# Mutating a minibinder against a DUF2622 protein

The surface this binder covers is made of two helices, part of a strand and the neighbouring loops, where nonpolar side chains lie among charged ones and exposed backbone. It belongs to a DUF2622 domain-containing protein from Enterobacterales. All structures here are computer models, and all effects on binding are predicted from them rather than measured.

Target sequence: MKIYTVRVELNDPASGDYDDLHKKMMTAGFSKTIESSEGIVYHLPDAEYEFKSETETIRTVLDKAYQVATGIKSGSRVLVTESAGRMWKGLKKV

Starting minibinder, 91 residues: SERYLREPYFLNPETNVVFPPNSPEQEAAIREAYPEHYEKLIRLNEALRGIPLGDEAALEAAVREYGSFLTEEQREAFLRTVLAAARRLLQ

Computed backbone of the complex, before any changes:
Amino acid sequence: MKIYTVRVELNDPASGDYDDLHKKMMTAGFSKTIESSEGIVYHLPDAEYEFKSETETIRTVLDKAYQVATGIKSGSRVLVTESAGRMWKGLKKV
Amino acid sequence: SERYLREPYFLNPETNVVFPPNSPEQEAAIREAYPEHYEKLIRLNEALRGIPLGDEAALEAAVREYGSFLTEEQREAFLRTVLAAARRLLQ
């Protein structure tokens, strides 16, 4: 199981564009939450997502996230990182 | 004793991405966007949950039988993910 962190910045976003991004990313398998080793679920920062896959590569994850983002706004920007580990402070519990 | 899948696997019918839902909100998003597809995915996952992870022929047969609503490409992507998960869980 590989875990990817995905960051999206919409180009010139209109009102509601980030809500649209959230819905479309969720249906495409990108999650807005992260689970601790103790099983506690937290909200990720705005426009940041987690993607878990048995089979997807960093390239295919990037291409899919980019399609979603640019489908809302052309010129949007996406960064994907394959995570070796994740730590956080200050995230809100779900 | 036999080991079985504990988590469901979903497929987005527009992107062909196969993923384990990580939250009730993500599952609800698929159900809202693709309600008939969601119901068929649930039946497919119920069938898989009854099959030992070491029985790859039975997993493949179940994906073919209960995944008839999927295109061939979608079934291949789904099966590849299920078999990868089964092999990882049996290590």

At the start, binder Val17 and Phe19 lie against target Ala28, while binder Asn12 and Gln26 hydrogen-bond to the backbone of target Thr27 and Met26, respectively. Binder Arg88 forms a salt bridge with target Glu54. Each candidate is made from the running best, initially this design.

## N22Q

Problem: Is N22Q predicted to hurt binding?

Solution: No, predicted binding is essentially unchanged. Asn22, in a binder loop, grazes target Ser31, Glu50 and Lys52. The longer glutamine rests against Lys52 with no evident benefit, so the starting design stays.

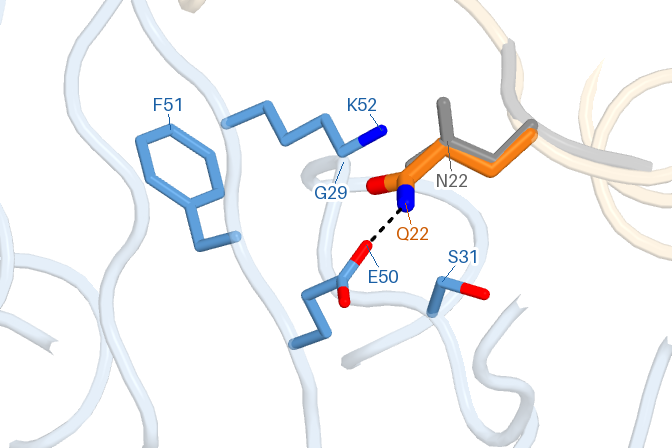
N22Q, with the old side chain gray, the new one orange, and target residues including Ser31 and Lys52 blue. In every panel, a dashed line is a polar contact in that particular model; the text goes by what most predictions agree on, which may be fewer bonds.

## Q26H

Problem: In predicted binding, is Q26H an improvement or a regression over the running best?

Solution: A regression. Gln26, in the binder's first helix, hydrogen-bonds to target Met26's backbone and lies against Met26 and Gly29. With histidine, the binder has no reliable placement; perhaps the ring cannot reproduce the flexible amide's bonding geometry.

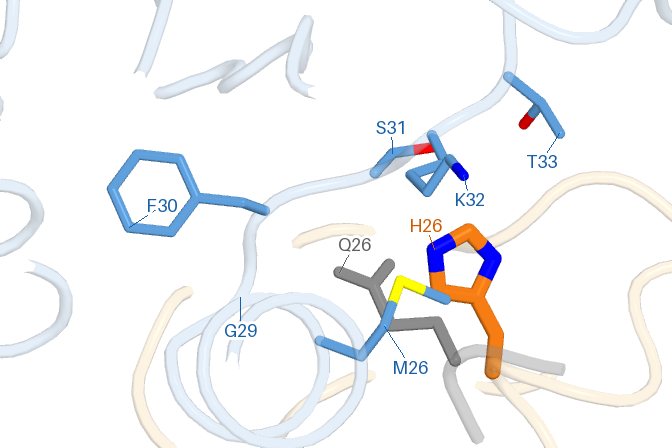
Q26H beside target Met26 and Gly29.

## N16D + I30V

Problem: Assess whether N16D + I30V is likely to gain or lose affinity.

Solution: It is likely to lose affinity. Binder Asn16, in the second strand, has no lasting target contact, while Ile30, in the first helix, touches target Thr27. No convincing complex emerges, and either the added charge or the shortened side chain could be responsible.

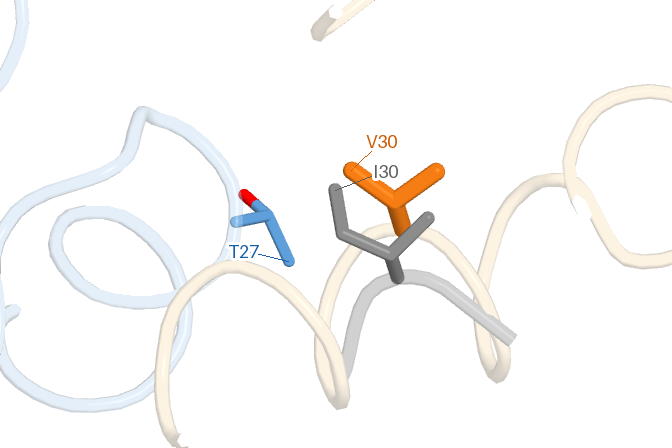
I30V near target Thr27, with the candidate laid onto the earlier pose.

## V17T

Problem: Is V17T expected to hurt binding?

Solution: No, it is predicted to help, and it becomes the running best. Val17, in the binder's second strand, contacts target Ala28, Phe51 and Lys64. The similarly shaped threonine keeps the packing against Phe51 and Lys64 and adds a hydrogen bond to Lys64, so its hydroxyl plausibly explains the gain.

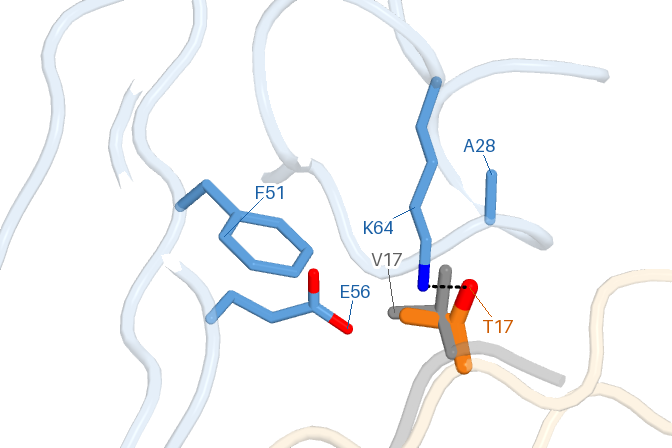
V17T among target Ala28, Phe51 and Lys64.

## S23V

Problem: Is S23V an improvement or a regression in modelled binding?

Solution: A regression. Binder loop residue Ser23 only brushes target Met26 and Thr33, yet valine leaves the docking uncertain. Such light contacts explain little, though a branched, nonpolar side chain may suit the loop poorly.

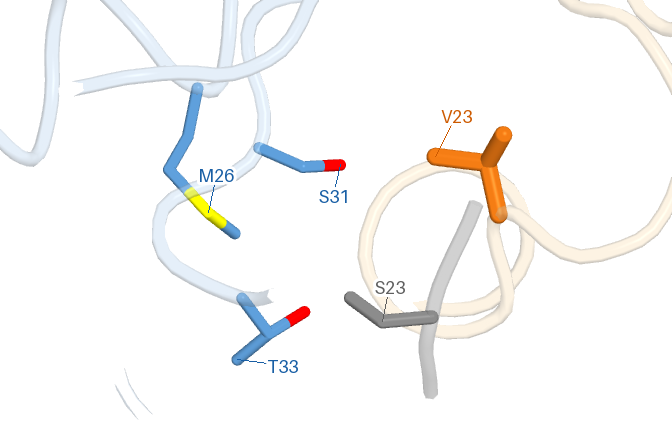
S23V near target Met26, Ser31 and Thr33.

## N22Q + L59F

Problem: Is N22Q + L59F likely to gain or lose affinity?

Solution: It is likely to gain a great deal, and both mutations are carried forward. Binder residue 22 trades packing against target Ser31 for a light touch on Lys52. Position 59, in the binder's third helix, has no steady contact before or after.

Elsewhere, binder Asn12 gains a hydrogen bond to target Thr27, binder Glu14's backbone gains one to target Gln67, and binder Thr17 switches its bond from target Lys64 to Ala28's backbone. Binder Tyr9 and Pro20 release target Glu54 and Lys52, respectively. N22Q alone is neutral in the starting design, which suggests an indirect role for L59F, but no candidate isolates it.

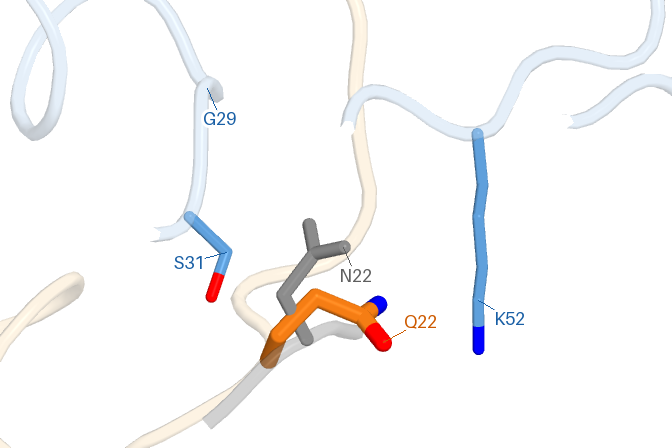
N22Q beside target Ser31 and Lys52.

## E14F + A33F

Problem: Does E14F + A33F hurt predicted binding?

Solution: Yes, badly. Binder loop residue 14 loses its backbone bond to target Gln67 and meets Lys24 instead. In the binder's first helix, residue 33 goes from skimming target Thr27 to pressing on Lys23 and Met26. The binder shifts, and its Thr17 loses target Ala28 and Phe51. The new aromatic contacts seem to come at the expense of better ones.

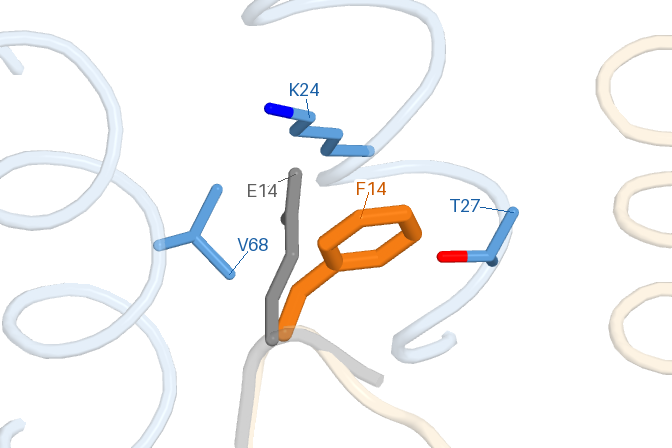
E14F with target Lys24, Thr27 and Val68, the old binder laid onto the new pose.

## N12W + E25A

Problem: In computed binding, is N12W + E25A an improvement or a regression?

Solution: A large regression. Asn12, in the binder's first strand, hydrogen-bonds to target Thr27's backbone and side chain; Glu25, in its first helix, bonds to target His22 and touches Met26. The candidate finds no dependable fit. Tryptophan is bulky and alanine's side chain cannot hydrogen-bond, so either may contribute.

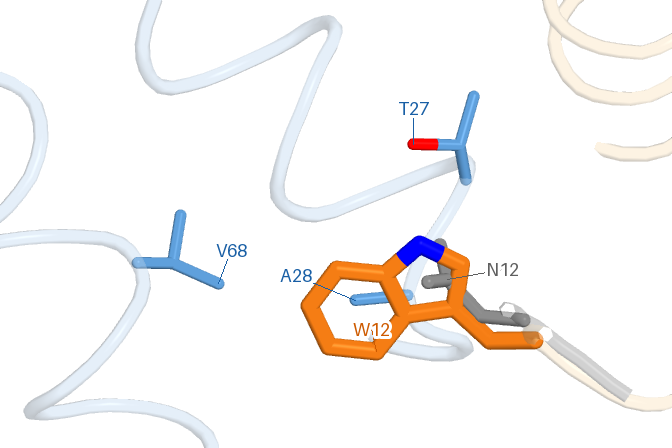
N12W near target Thr27, Ala28 and Val68.

## E7K + T17V

Problem: Assess whether E7K + T17V is likely to gain or lose affinity.

Solution: It is likely to lose a great deal. Binder Val17 still contacts target Ala28, Phe51 and Lys64 but lacks threonine's bond to Ala28's backbone, and binder Glu14 loses target Gln67. Binder loop position 7 makes no steady contact either way. The earlier V17T result implicates the missing hydroxyl, though the charge reversal may also matter.

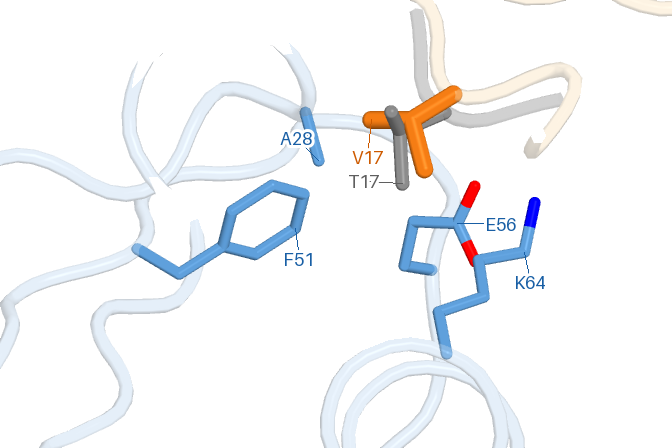
T17V among target Ala28, Phe51 and Lys64.

## T15M + T17F

Problem: Is T15M + T17F predicted to hurt binding?

Solution: Yes, severely. Binder loop residue 15 touches target Ala28 before and after. Binder Phe17 keeps target Phe51 and Lys64 and reaches Phe30, Glu56 and Val61, but forfeits the bond to Ala28. Binder Asn12 also loses its packing, and Glu14 its backbone bond. Broader contact apparently cannot repay these losses.

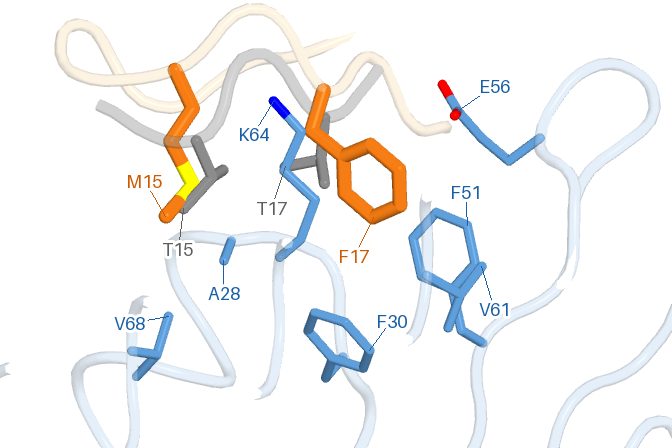
T15M + T17F with target Ala28, Phe30, Phe51 and Lys64.

## I30Y + L83R

Problem: Is I30Y + L83R an improvement or a regression in predicted binding?

Solution: An improvement, and the new running best. Binder Tyr30 touches target Thr27 more lightly than isoleucine does, and position 83, in the binder's fourth helix, has no steady contact in either form. Binder Arg88 gains packing against target Met1. These contacts do not clearly explain the gain or assign it to either mutation.

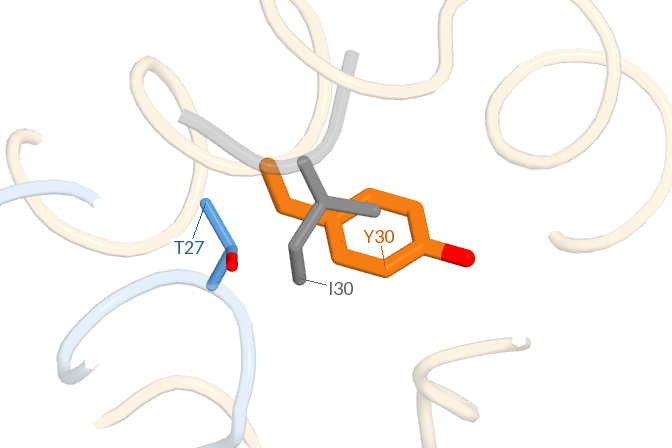
I30Y beside target Thr27.

## E25G + R88Y

Problem: Is E25G + R88Y likely to gain or lose affinity?

Solution: A large loss is likely. Binder Glu25 now only grazes target Met26, whereas Arg88, in the fourth helix, touches target Met1 and pairs with Glu54. The candidate cannot be placed with confidence. Tyrosine lacks the charge for that salt bridge, and glycine may loosen the first helix.

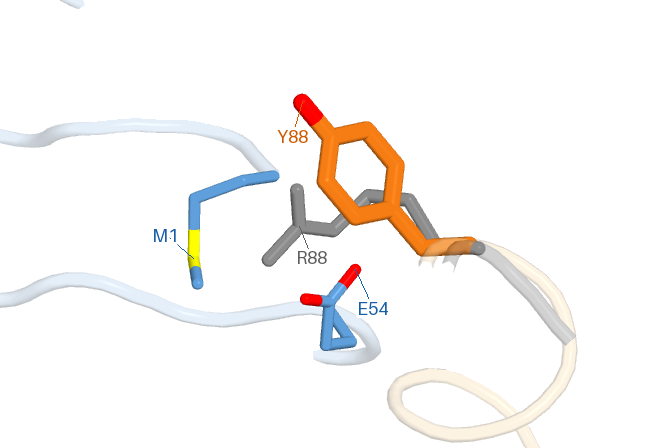
R88Y near target Met1 and Glu54, with the candidate laid onto the earlier pose.

## Q22S + Y30I

Problem: Does Q22S + Y30I hurt modelled binding?

Solution: Yes, it does. The shorter binder Ser22 hardly reaches target Ser31, which glutamine lies against. Binder Ile30 regains closer contact with target Thr27, and binder Gln26 adds a bond to target Phe30's backbone. These additions evidently do not compensate, and either mutation could cause the decline.

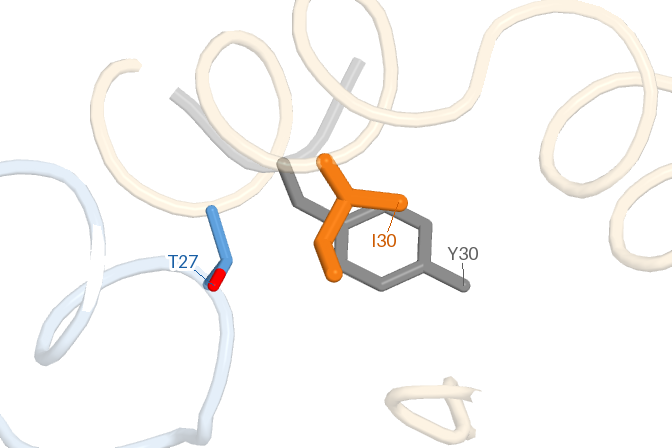
Y30I beside target Thr27.

## Q26F

Problem: In predicted binding, is Q26F an improvement or a regression?

Solution: A large regression. Phenylalanine cannot make binder Gln26's hydrogen bond to target Met26's backbone, and no trustworthy complex results. Together with Q26H, this suggests that the site prefers a flexible amide to a ring.

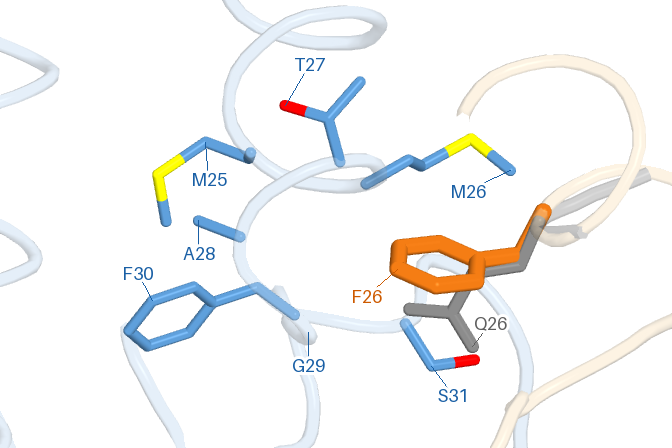
Q26F near target Met26 and Gly29, with the candidate laid onto the earlier pose.

## T17P

Problem: Assess whether T17P is likely to gain or lose affinity.

Solution: It is likely to lose heavily. Binder Pro17 touches target Ala28, Phe51 and Lys64 without bonding to Ala28's backbone. Despite new contacts elsewhere, binder Asn12 loses a bond to target Thr27, and binder Ala84 leaves target Glu54. As with valine and phenylalanine, the absent hydroxyl probably matters, and proline may also distort the strand.

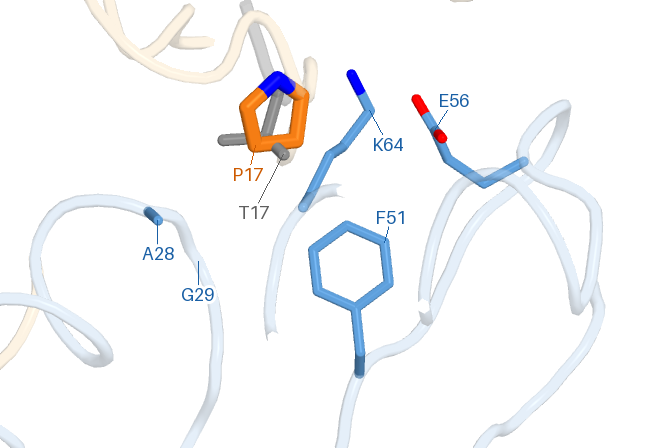
T17P among target Ala28, Phe51 and Lys64.

## F19L

Problem: Is F19L expected to hurt binding?

Solution: Yes, greatly. Phe19, in the binder's second strand, covers target Thr27, Ala28 and Gly29. Leucine yields no settled arrangement, suggesting that a broad, flat ring suits these small residues better than a branched hydrocarbon does.

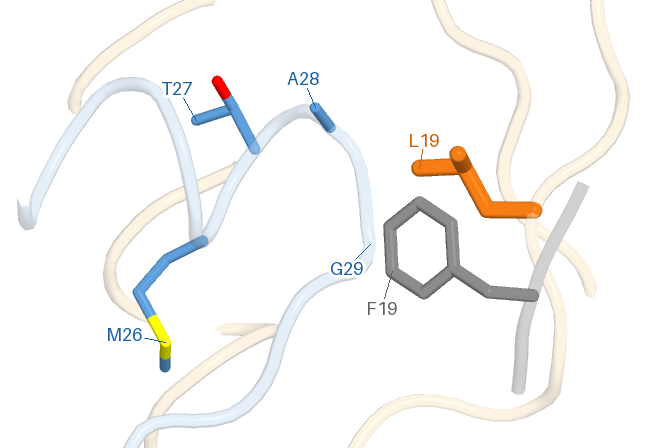
F19L against target Thr27, Ala28 and Gly29.

## A33E + A85Q

Problem: Is A33E + A85Q an improvement or a regression in computed binding?

Solution: A regression. Binder Glu33 firms up alanine's faint contact with target Thr27 and forms a salt bridge with Lys24. In the binder's fourth helix, residue 85 goes from brushing target Glu54 to brushing Met1 as well. The contacts do not explain the loss, although exposed salt bridges often contribute little.

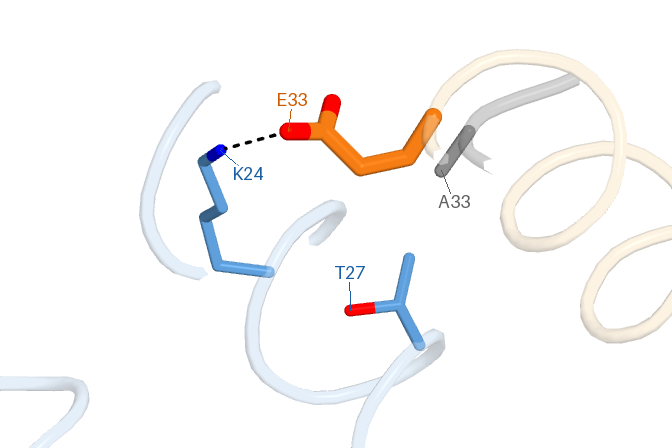
A33E beside target Lys24 and Thr27.

## What the target wants

The overall best carries V17T + N22Q + I30Y + L59F + L83R and is predicted to bind far better than the start.

Final sequence: SERYLREPYFLNPETNTVFPPQSPEQEAAYREAYPEHYEKLIRLNEALRGIPLGDEAAFEAAVREYGSFLTEEQREAFLRTVRAAARRLLQ

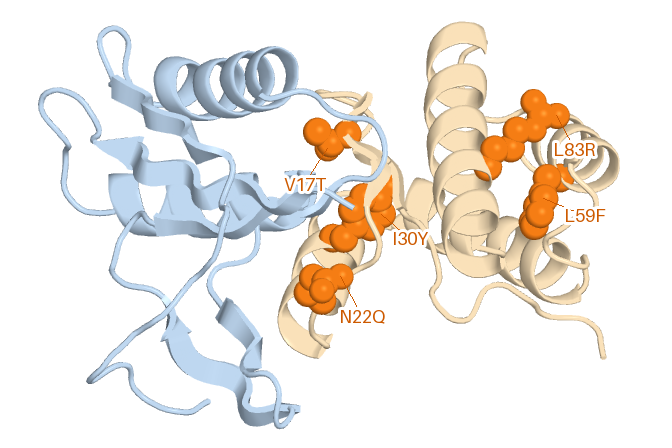
The final complex, with the target pale blue, the binder pale orange and the mutated side chains as orange spheres.

The predictions favor a binder that grips the target from Met26 to Gly29, especially through its backbone. On the binder, that means amides at Asn12 and Gln26, an aromatic ring at Phe19, and a compact hydroxyl-bearing residue at Thr17, which bonds to target Ala28 while lying against Phe51 and Lys64. They also appear to favor a positive binder Arg88 opposite target Glu54, although positions 12 and 88 change only in paired mutations. Binder Gln22, Tyr30, Phe59 and Arg83 are worth keeping, with their individual roles unresolved.

The predictions disfavor rings at binder position 26, leucine at 19, valine at 23 and loss of the hydroxyl at 17, as well as larger side chains whose new contacts displace the existing hydrogen bonds.